# Reading a minibinder's interface with IalB

Our starting design was a helical minibinder of 85 residues, with its fourth helix lying across the β-strands of the target, invasion associated locus B (IalB) protein. Every structure and binding effect here was inferred by computation, not observed in an experiment.

The target: MPDCKLIIGLIGLAIAAPLSAKDSLGVFGNWGAFRDPQVPRCYAIAAAQDAGGDYRAFASVGTWPKRSVRGQVHFRLSRAVAADADIMLRLGSASFSLTGGGGDAWAQDRQMDAAIVAAMRSAGSMTVSGRDRQGRRFTDRYSLQGVATAMDAATVGCARS

The starting binder: SEEELLQIIMDIAVEIIEKVENGEDVDEEIDELKEKMDEFKVEKGGPSAEEIKEKAKTLPMDQLFNLLMTIVGFMLVVLVKRKRQ

Modelled complex:
């Protein structure tokens, strides 16, 4: 396809550093923080502790300064949920009903994003639960060790963009 | 290489977002994105091309971009872990 063609030969030189477009800002416990400088976008991300479903489950908290998005929570679910299925996030004593469908879930609004992020800073773990399209319950579990530091690194990484 | 493939995937994801913002059709770009994601071989799948096409039509822009770029971010996590071994 057209991507195989490198036409620009001028000193092609540009030695593209392998990670220059995608920077690691650190790994903190189970959470990594990354910056995509060409966007720019920064995020904290972790895989679920049990990834045995049909999808690789992960959680992220993202910042996208050019669109005024800070602390946007996203979950890729281990299984696709049925239409209109409840998707429940539990963080210590707090519970949040998420919105989404298929293999993805988000907070219902920015105010819920902020409440979830605040709860993540004080909890040791969280779970996301739902029912798949066969009606079977699944639970994705996350350690939150290191998440506060990863989110802070992501915030700092994009603050001056 | 895996790094080059990841850069291609990121570039396509950004192009999709720009086109959706402009009201343009992105079906071909989504098919290409899925083809490149499949080449990367993340264990246990991501969304299908059909799911991404449906979400490109129904999600708010911030959620669509979040989905695409977070999938790219997860692939980067996998790559970083492979290099530490």

Along helix 4, binder residues F65, N66 and T70 rested against the target's W64, H74 and F58, respectively, while the binder's F74, L76 and V77 covered a patch including target F34 and I45. From helix 1, M10 touched target D36. From helix 3, E51 and K55 formed salt bridges with target R76 and D104.

Each step was made on the best design so far, the incumbent, and judged against it. Substitutions always refer to the binder.

## 1. F65V

We begin on helix 4, where F65V replaced an aromatic ring lying against target W64 with a small, branched side chain. The substitution was predicted to be helpful and was kept. Valine still touched W64, and binder D62 now did too. Perhaps the smaller residue let the helix settle more comfortably beside the tryptophan.

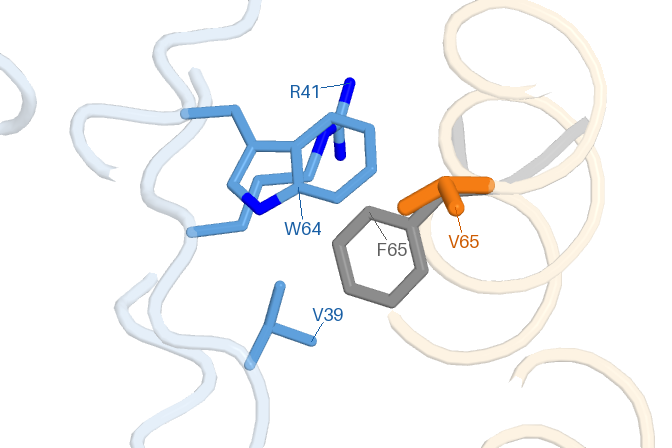
F65V beside target V39, R41 and W64, with the old side chain gray, the new one orange and target residues blue. These views use one predicted model apiece and draw its polar contacts as dashes; a bond that most other predictions lack is treated as absent in the text.

## 2. V65M and L67N

V65M lengthened the valine beside target W64, while L67N put an amide in place of a leucine that grazed target H74, R76 and D104. The calculation strongly disfavored the pair. No reliable bound arrangement emerged, so we cannot inspect new contacts or apportion the blame.

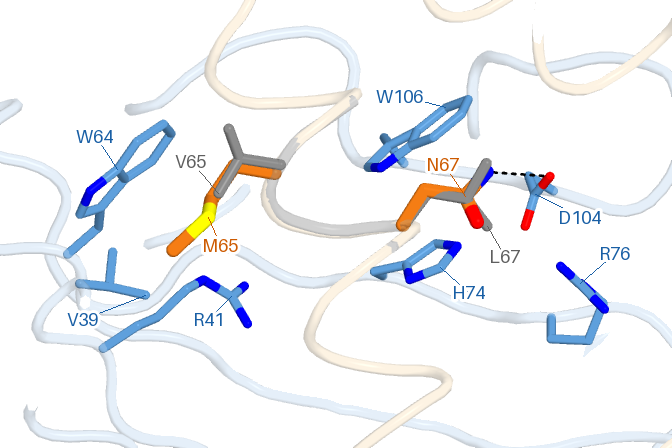
V65M and L67N, with target residues including W64, H74, R76 and D104.

## 3. K44N and N66W

K44N shortened a loop lysine that touched target Y55 and R56 and hydrogen-bonded to the backbone of target A51 and G53. N66W enlarged a helix 4 asparagine nestled among target R41, Q72 and H74. This was a far poorer predicted binder, without a trustworthy placement on the target. Tryptophan may have overfilled a polar site, although its effect was not isolated.

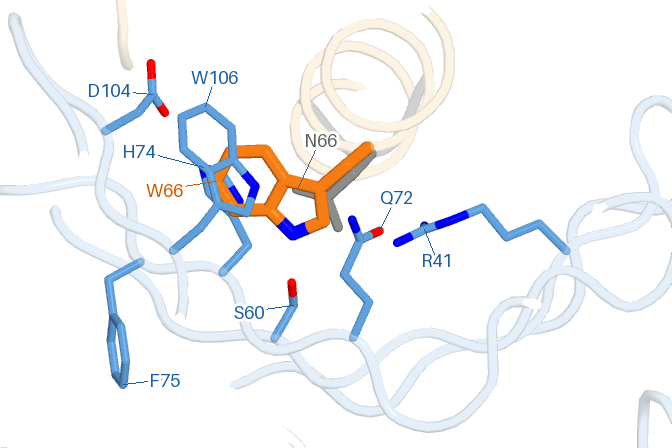
N66W laid onto the earlier design's pose, among target residues including R41, Q72, H74 and W106.

## 4. Q7H and G73S

On helix 1, Q7H changed a glutamine that brushed target Q38. On helix 4, G73S added a side chain where the backbone hydrogen-bonded to target Y43. The modelled interaction got weaker, and both were dropped. Histidine found no lasting partner, and serine only skimmed target F34, Y43 and I45, without the backbone bond. Glycine may have allowed a closer approach, but either substitution could have been responsible.

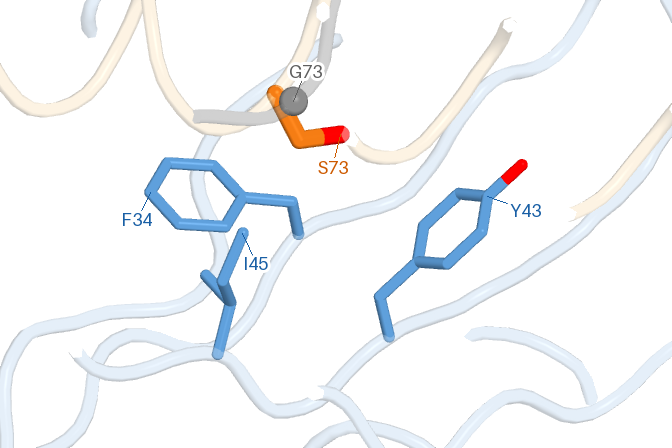
G73S facing target F34, Y43 and I45.

## 5. F74W

F74W enlarged a helix 4 ring that lay against target I45, A47, R56 and F58. It was predicted to be harmful, so phenylalanine stayed. Tryptophan kept the contacts with R56 and F58 but lost I45 and A47, suggesting that the larger ring fitted this patch less well.

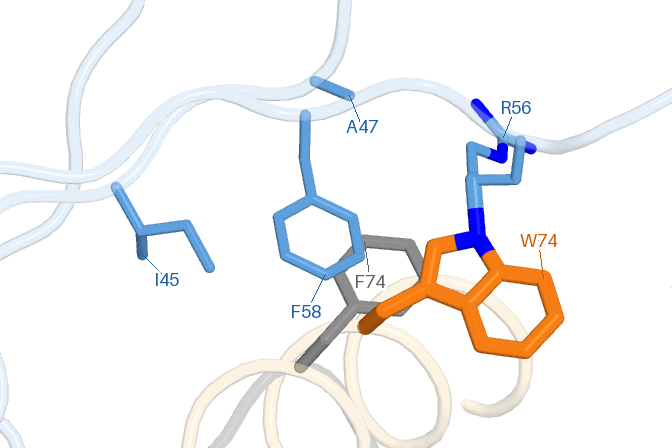
F74W against target I45, A47, R56 and F58.

## 6. K44G

K44G removed the loop side chain that reached target Y55, R56 and the nearby backbone. The calculation disfavored it, and the incumbent stood. Glycine merely brushed Y55, and the hydrogen bonds to target A51 and G53 vanished. Binder V42 gained contacts with target D54 and Y55, apparently too little to compensate.

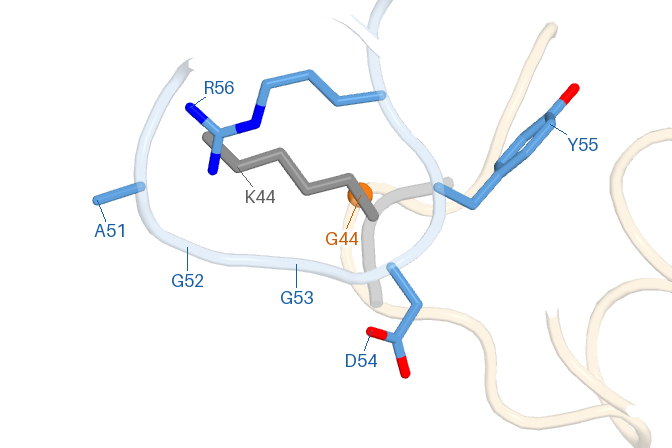
K44G beside the target stretch from A51 to R56.

## 7. M10H

Back on helix 1, M10H replaced a methionine that, in the incumbent, leaned on target Q38. The modelled interaction got much stronger, giving us a new incumbent. Histidine touched target L19 and Q38 and hydrogen-bonded to target D36 and Q38. Its ring offers both a packing surface and polar nitrogens, which probably suited this mixed site better than methionine did.

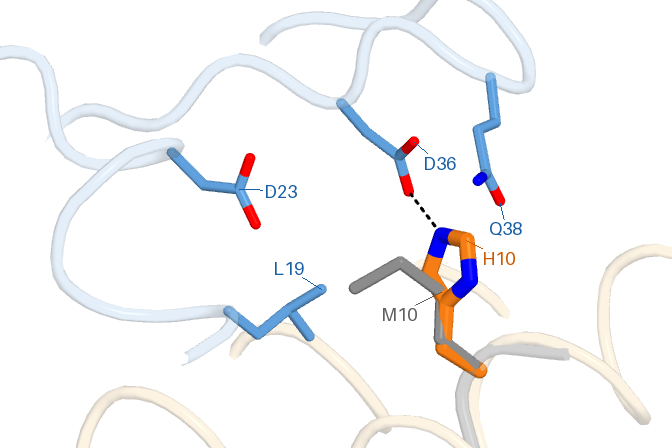
M10H among target L19, D23, D36 and Q38.

## 8. L67Q

L67Q made a helix 4 position polar where leucine now rested against target D104. The result was a much poorer predicted binder and was discarded. Glutamine did hydrogen-bond to D104, but binder K44 lost its packing against target Y55 and R56, and binder E51 lost its bond to target G103. An amide must shed water to enter an interface, and the new bond may not have repaid that cost.

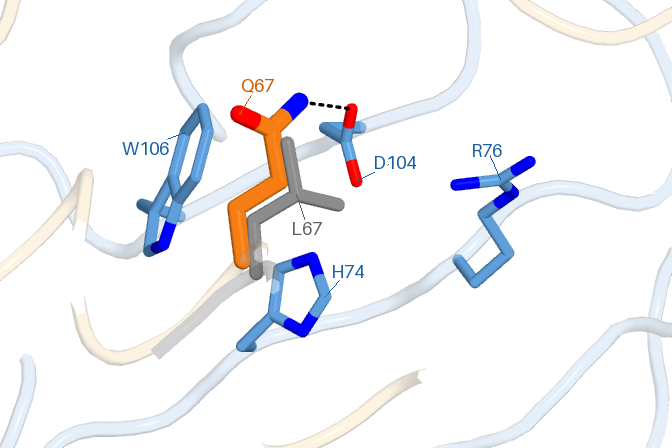
L67Q near target H74, R76, D104 and W106.

## 9. P47I and V65R

P47I replaced a loop proline touching target R76, and V65R replaced the valine beside target W64. The calculation favored the pair, and both were carried forward. Isoleucine kept the R76 contact, while arginine reached both W64 and target R67, despite the latter's like charge. Binder M69, V77 and V80 gained contacts with target W64, I45 and F34, respectively. Better seating of helix 4 may explain the gain, though neither substitution can claim it alone.

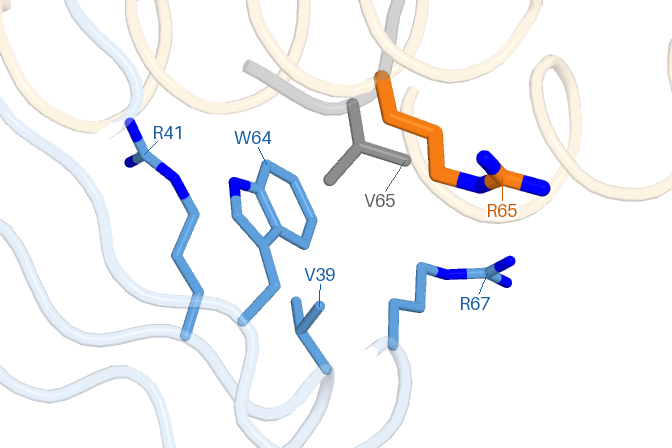
V65R with target V39, R41, W64 and R67.

## 10. K44G

K44G came up again, in an incumbent whose lysine lay against target D54 and R56. It was predicted to be harmless but offered no advantage, so lysine remained. Glycine made no persistent contact. Why the difference from step 6? The lysine had already lost its hydrogen bonds to the target backbone, so there was probably less to give up.

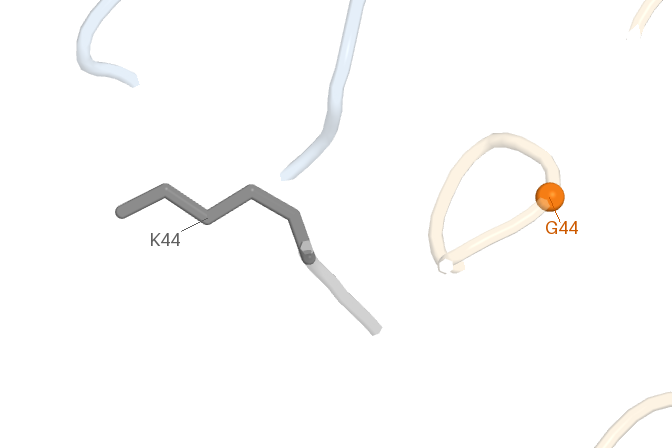
K44G, with the old binder laid onto the new pose and no target residue close enough to draw.

## 11. N66T and T70D

These substitutions sat a turn apart on helix 4. N66T changed an asparagine touching target Q72 and H74 and hydrogen-bonded to target W106. T70D changed a threonine touching target F58 and hydrogen-bonded to target R41. The variant was a better predicted binder and became the incumbent.

The new threonine hydrogen-bonded to target W64 and Q72 while touching H74 and W106. The aspartate kept the F58 contact, formed a salt bridge with R41, and hydrogen-bonded to target S60 and H74. Short polar side chains seemed well matched to these partners, although the credit belongs to the pair.

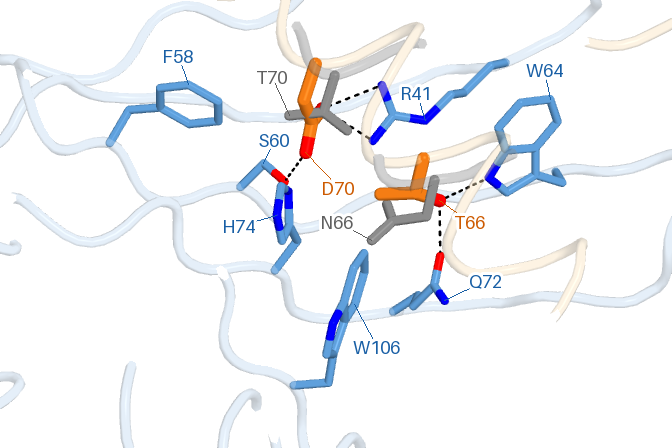
N66T and T70D among target R41, F58, S60, W64, Q72, H74 and W106.

## 12. K81E and R84K

Near the end of helix 4, K81E reversed the charge of a lysine bonded to the backbone of target N30, and R84K replaced an arginine resting on target V27. The modelled interaction was about as strong as before, and neither was kept. Glutamate formed a salt bridge with target R56, while the new lysine only grazed V27. Gains and losses may have cancelled.

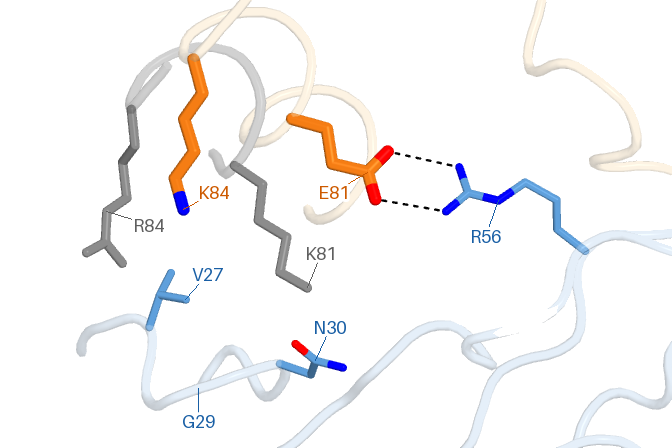
K81E and R84K near target V27, G29, N30 and R56.

## 13. R65F

R65F restored the starting phenylalanine in place of the arginine touching target W64 and R67. This was predicted to be harmful, and arginine stayed. The ring touched target V39 and W64, but binder T66 lost its hydrogen bond to W64, binder M69 lost its packing there, and binder Q63 lost its bond to target W106. As step 1 suggested, a rigid ring here may hinder its neighbors.

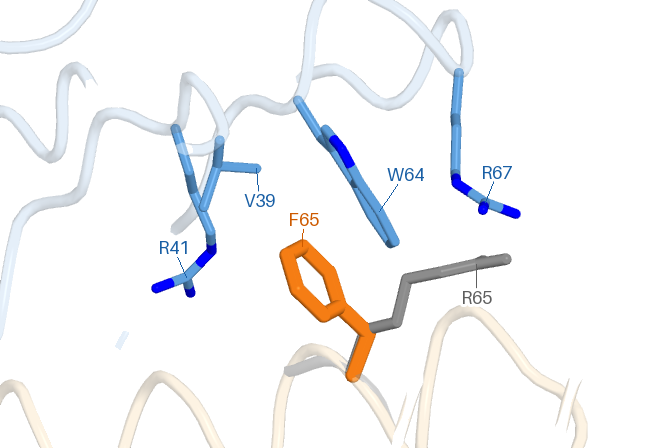
R65F beside target V39, R41, W64 and R67.

## 14. R84V

R84V put a short hydrophobic residue where arginine touched target V27. The calculation had no real preference, leaving the incumbent in place. Valine made no lasting contact, so, consistent with step 12, the V27 contact probably contributed little.

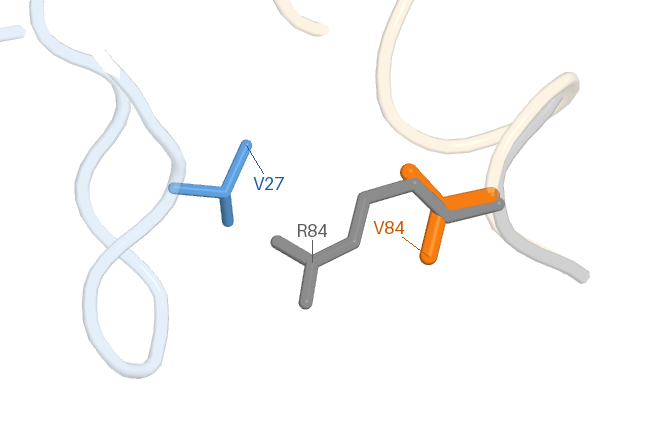
R84V near target V27.

## 15. E15L

E15L exchanged charge for hydrophobicity at a helix 1 position with no regular target partner. It was predicted to be harmless, though of no benefit, and was not retained. Leucine found no partner either, which presumably explains the indifference.

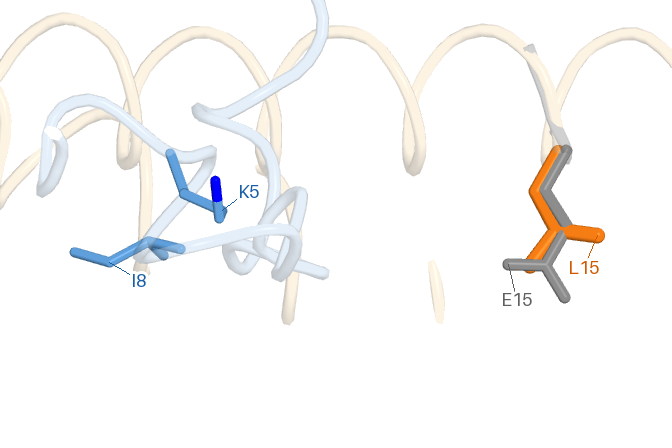
E15L with target K5 and I8.

## 16. R65E and V72I

R65E reversed the charge beside target W64 and R67, while V72I enlarged a helix 4 valine that brushed target L19. The modelled interaction weakened, and the incumbent held. Glutamate kept W64 and formed a salt bridge with R67, and isoleucine still only brushed L19. Farther along, binder V77 and K81 lost their packing against target I45 and N30. Those losses may have outweighed the charge pairing, but we cannot assign them to either substitution.

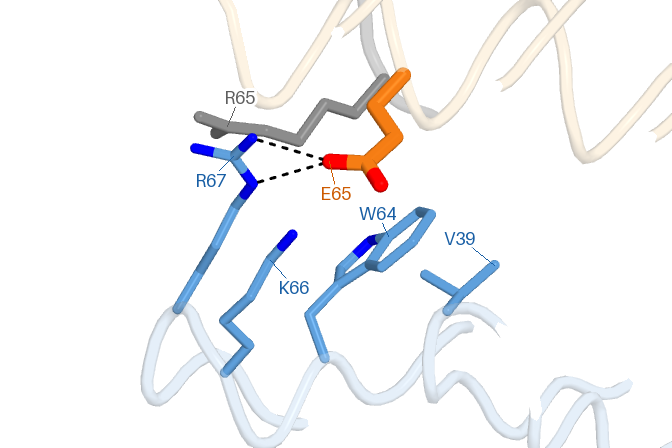
R65E with target V39, W64, K66 and R67.

## 17. Q63I and K81Q

On helix 4, Q63I replaced a glutamine that both touched and hydrogen-bonded to target W106, and K81Q replaced the lysine bonded to target N30. The pair was disfavored by the calculation and set aside. Isoleucine kept the packing but could not make the hydrogen bond, and the new glutamine had no stable partner. Either lost bond could have mattered.

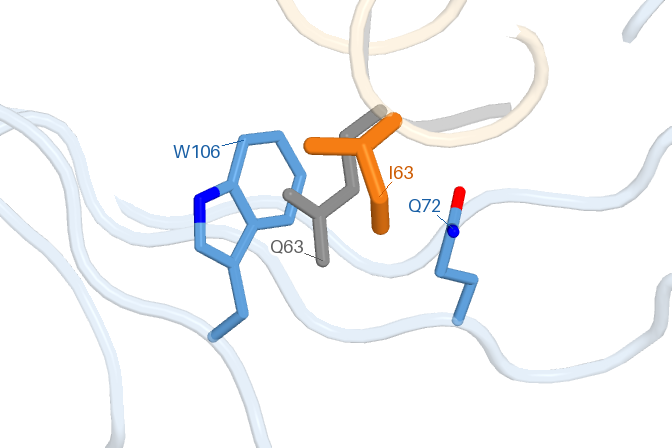
Q63I beside target Q72 and W106.

## What this target wants from a binder

The best design overall was the incumbent from step 11, a far better predicted binder than the start, with a confidently modelled interface. Relative to the start, it carried M10H, P47I, F65R, N66T and T70D.

Its sequence: SEEELLQIIHDIAVEIIEKVENGEDVDEEIDELKEKMDEFKVEKGGISAEEIKEKAKTLPMDQLRTLLMDIVGFMLVVLVKRKRQ

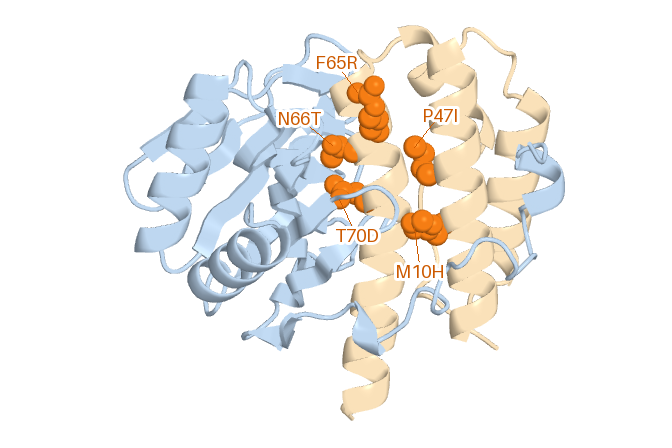
The whole final complex, with the target pale blue, the binder pale orange and side chains that differ from the start as orange spheres.

So what should we take away? The predictions favored a helix 4 with two kinds of surface. One was polar: binder Q63 bonded to target W106, and the short pair T66 and D70, introduced together, engaged target R41, S60, W64, Q72 and H74. The other was hydrophobic, with binder F74, L76, V77 and V80 covering target F34, I45 and F58. At binder position 65, valine and arginine were each favored over phenylalanine.

On helix 1, the calculation strongly favored histidine at position 10, where it could both pack and hydrogen-bond near target L19, D36 and Q38. Helix 3 retained its salt bridges, though they were never tested directly. Binder positions 15 and 84 appeared tolerant, and K44 seemed to matter when it bonded to the target backbone.

The predictions argued against tryptophan at binder position 74 and glutamine in place of L67. More tentatively, because they came with other substitutions, they also argued against bulk at 66 and a side chain at 73. Above all, a new hydrogen bond or salt bridge did not guarantee a better predicted binder, and each had to be weighed against what the rest of the interface gave up.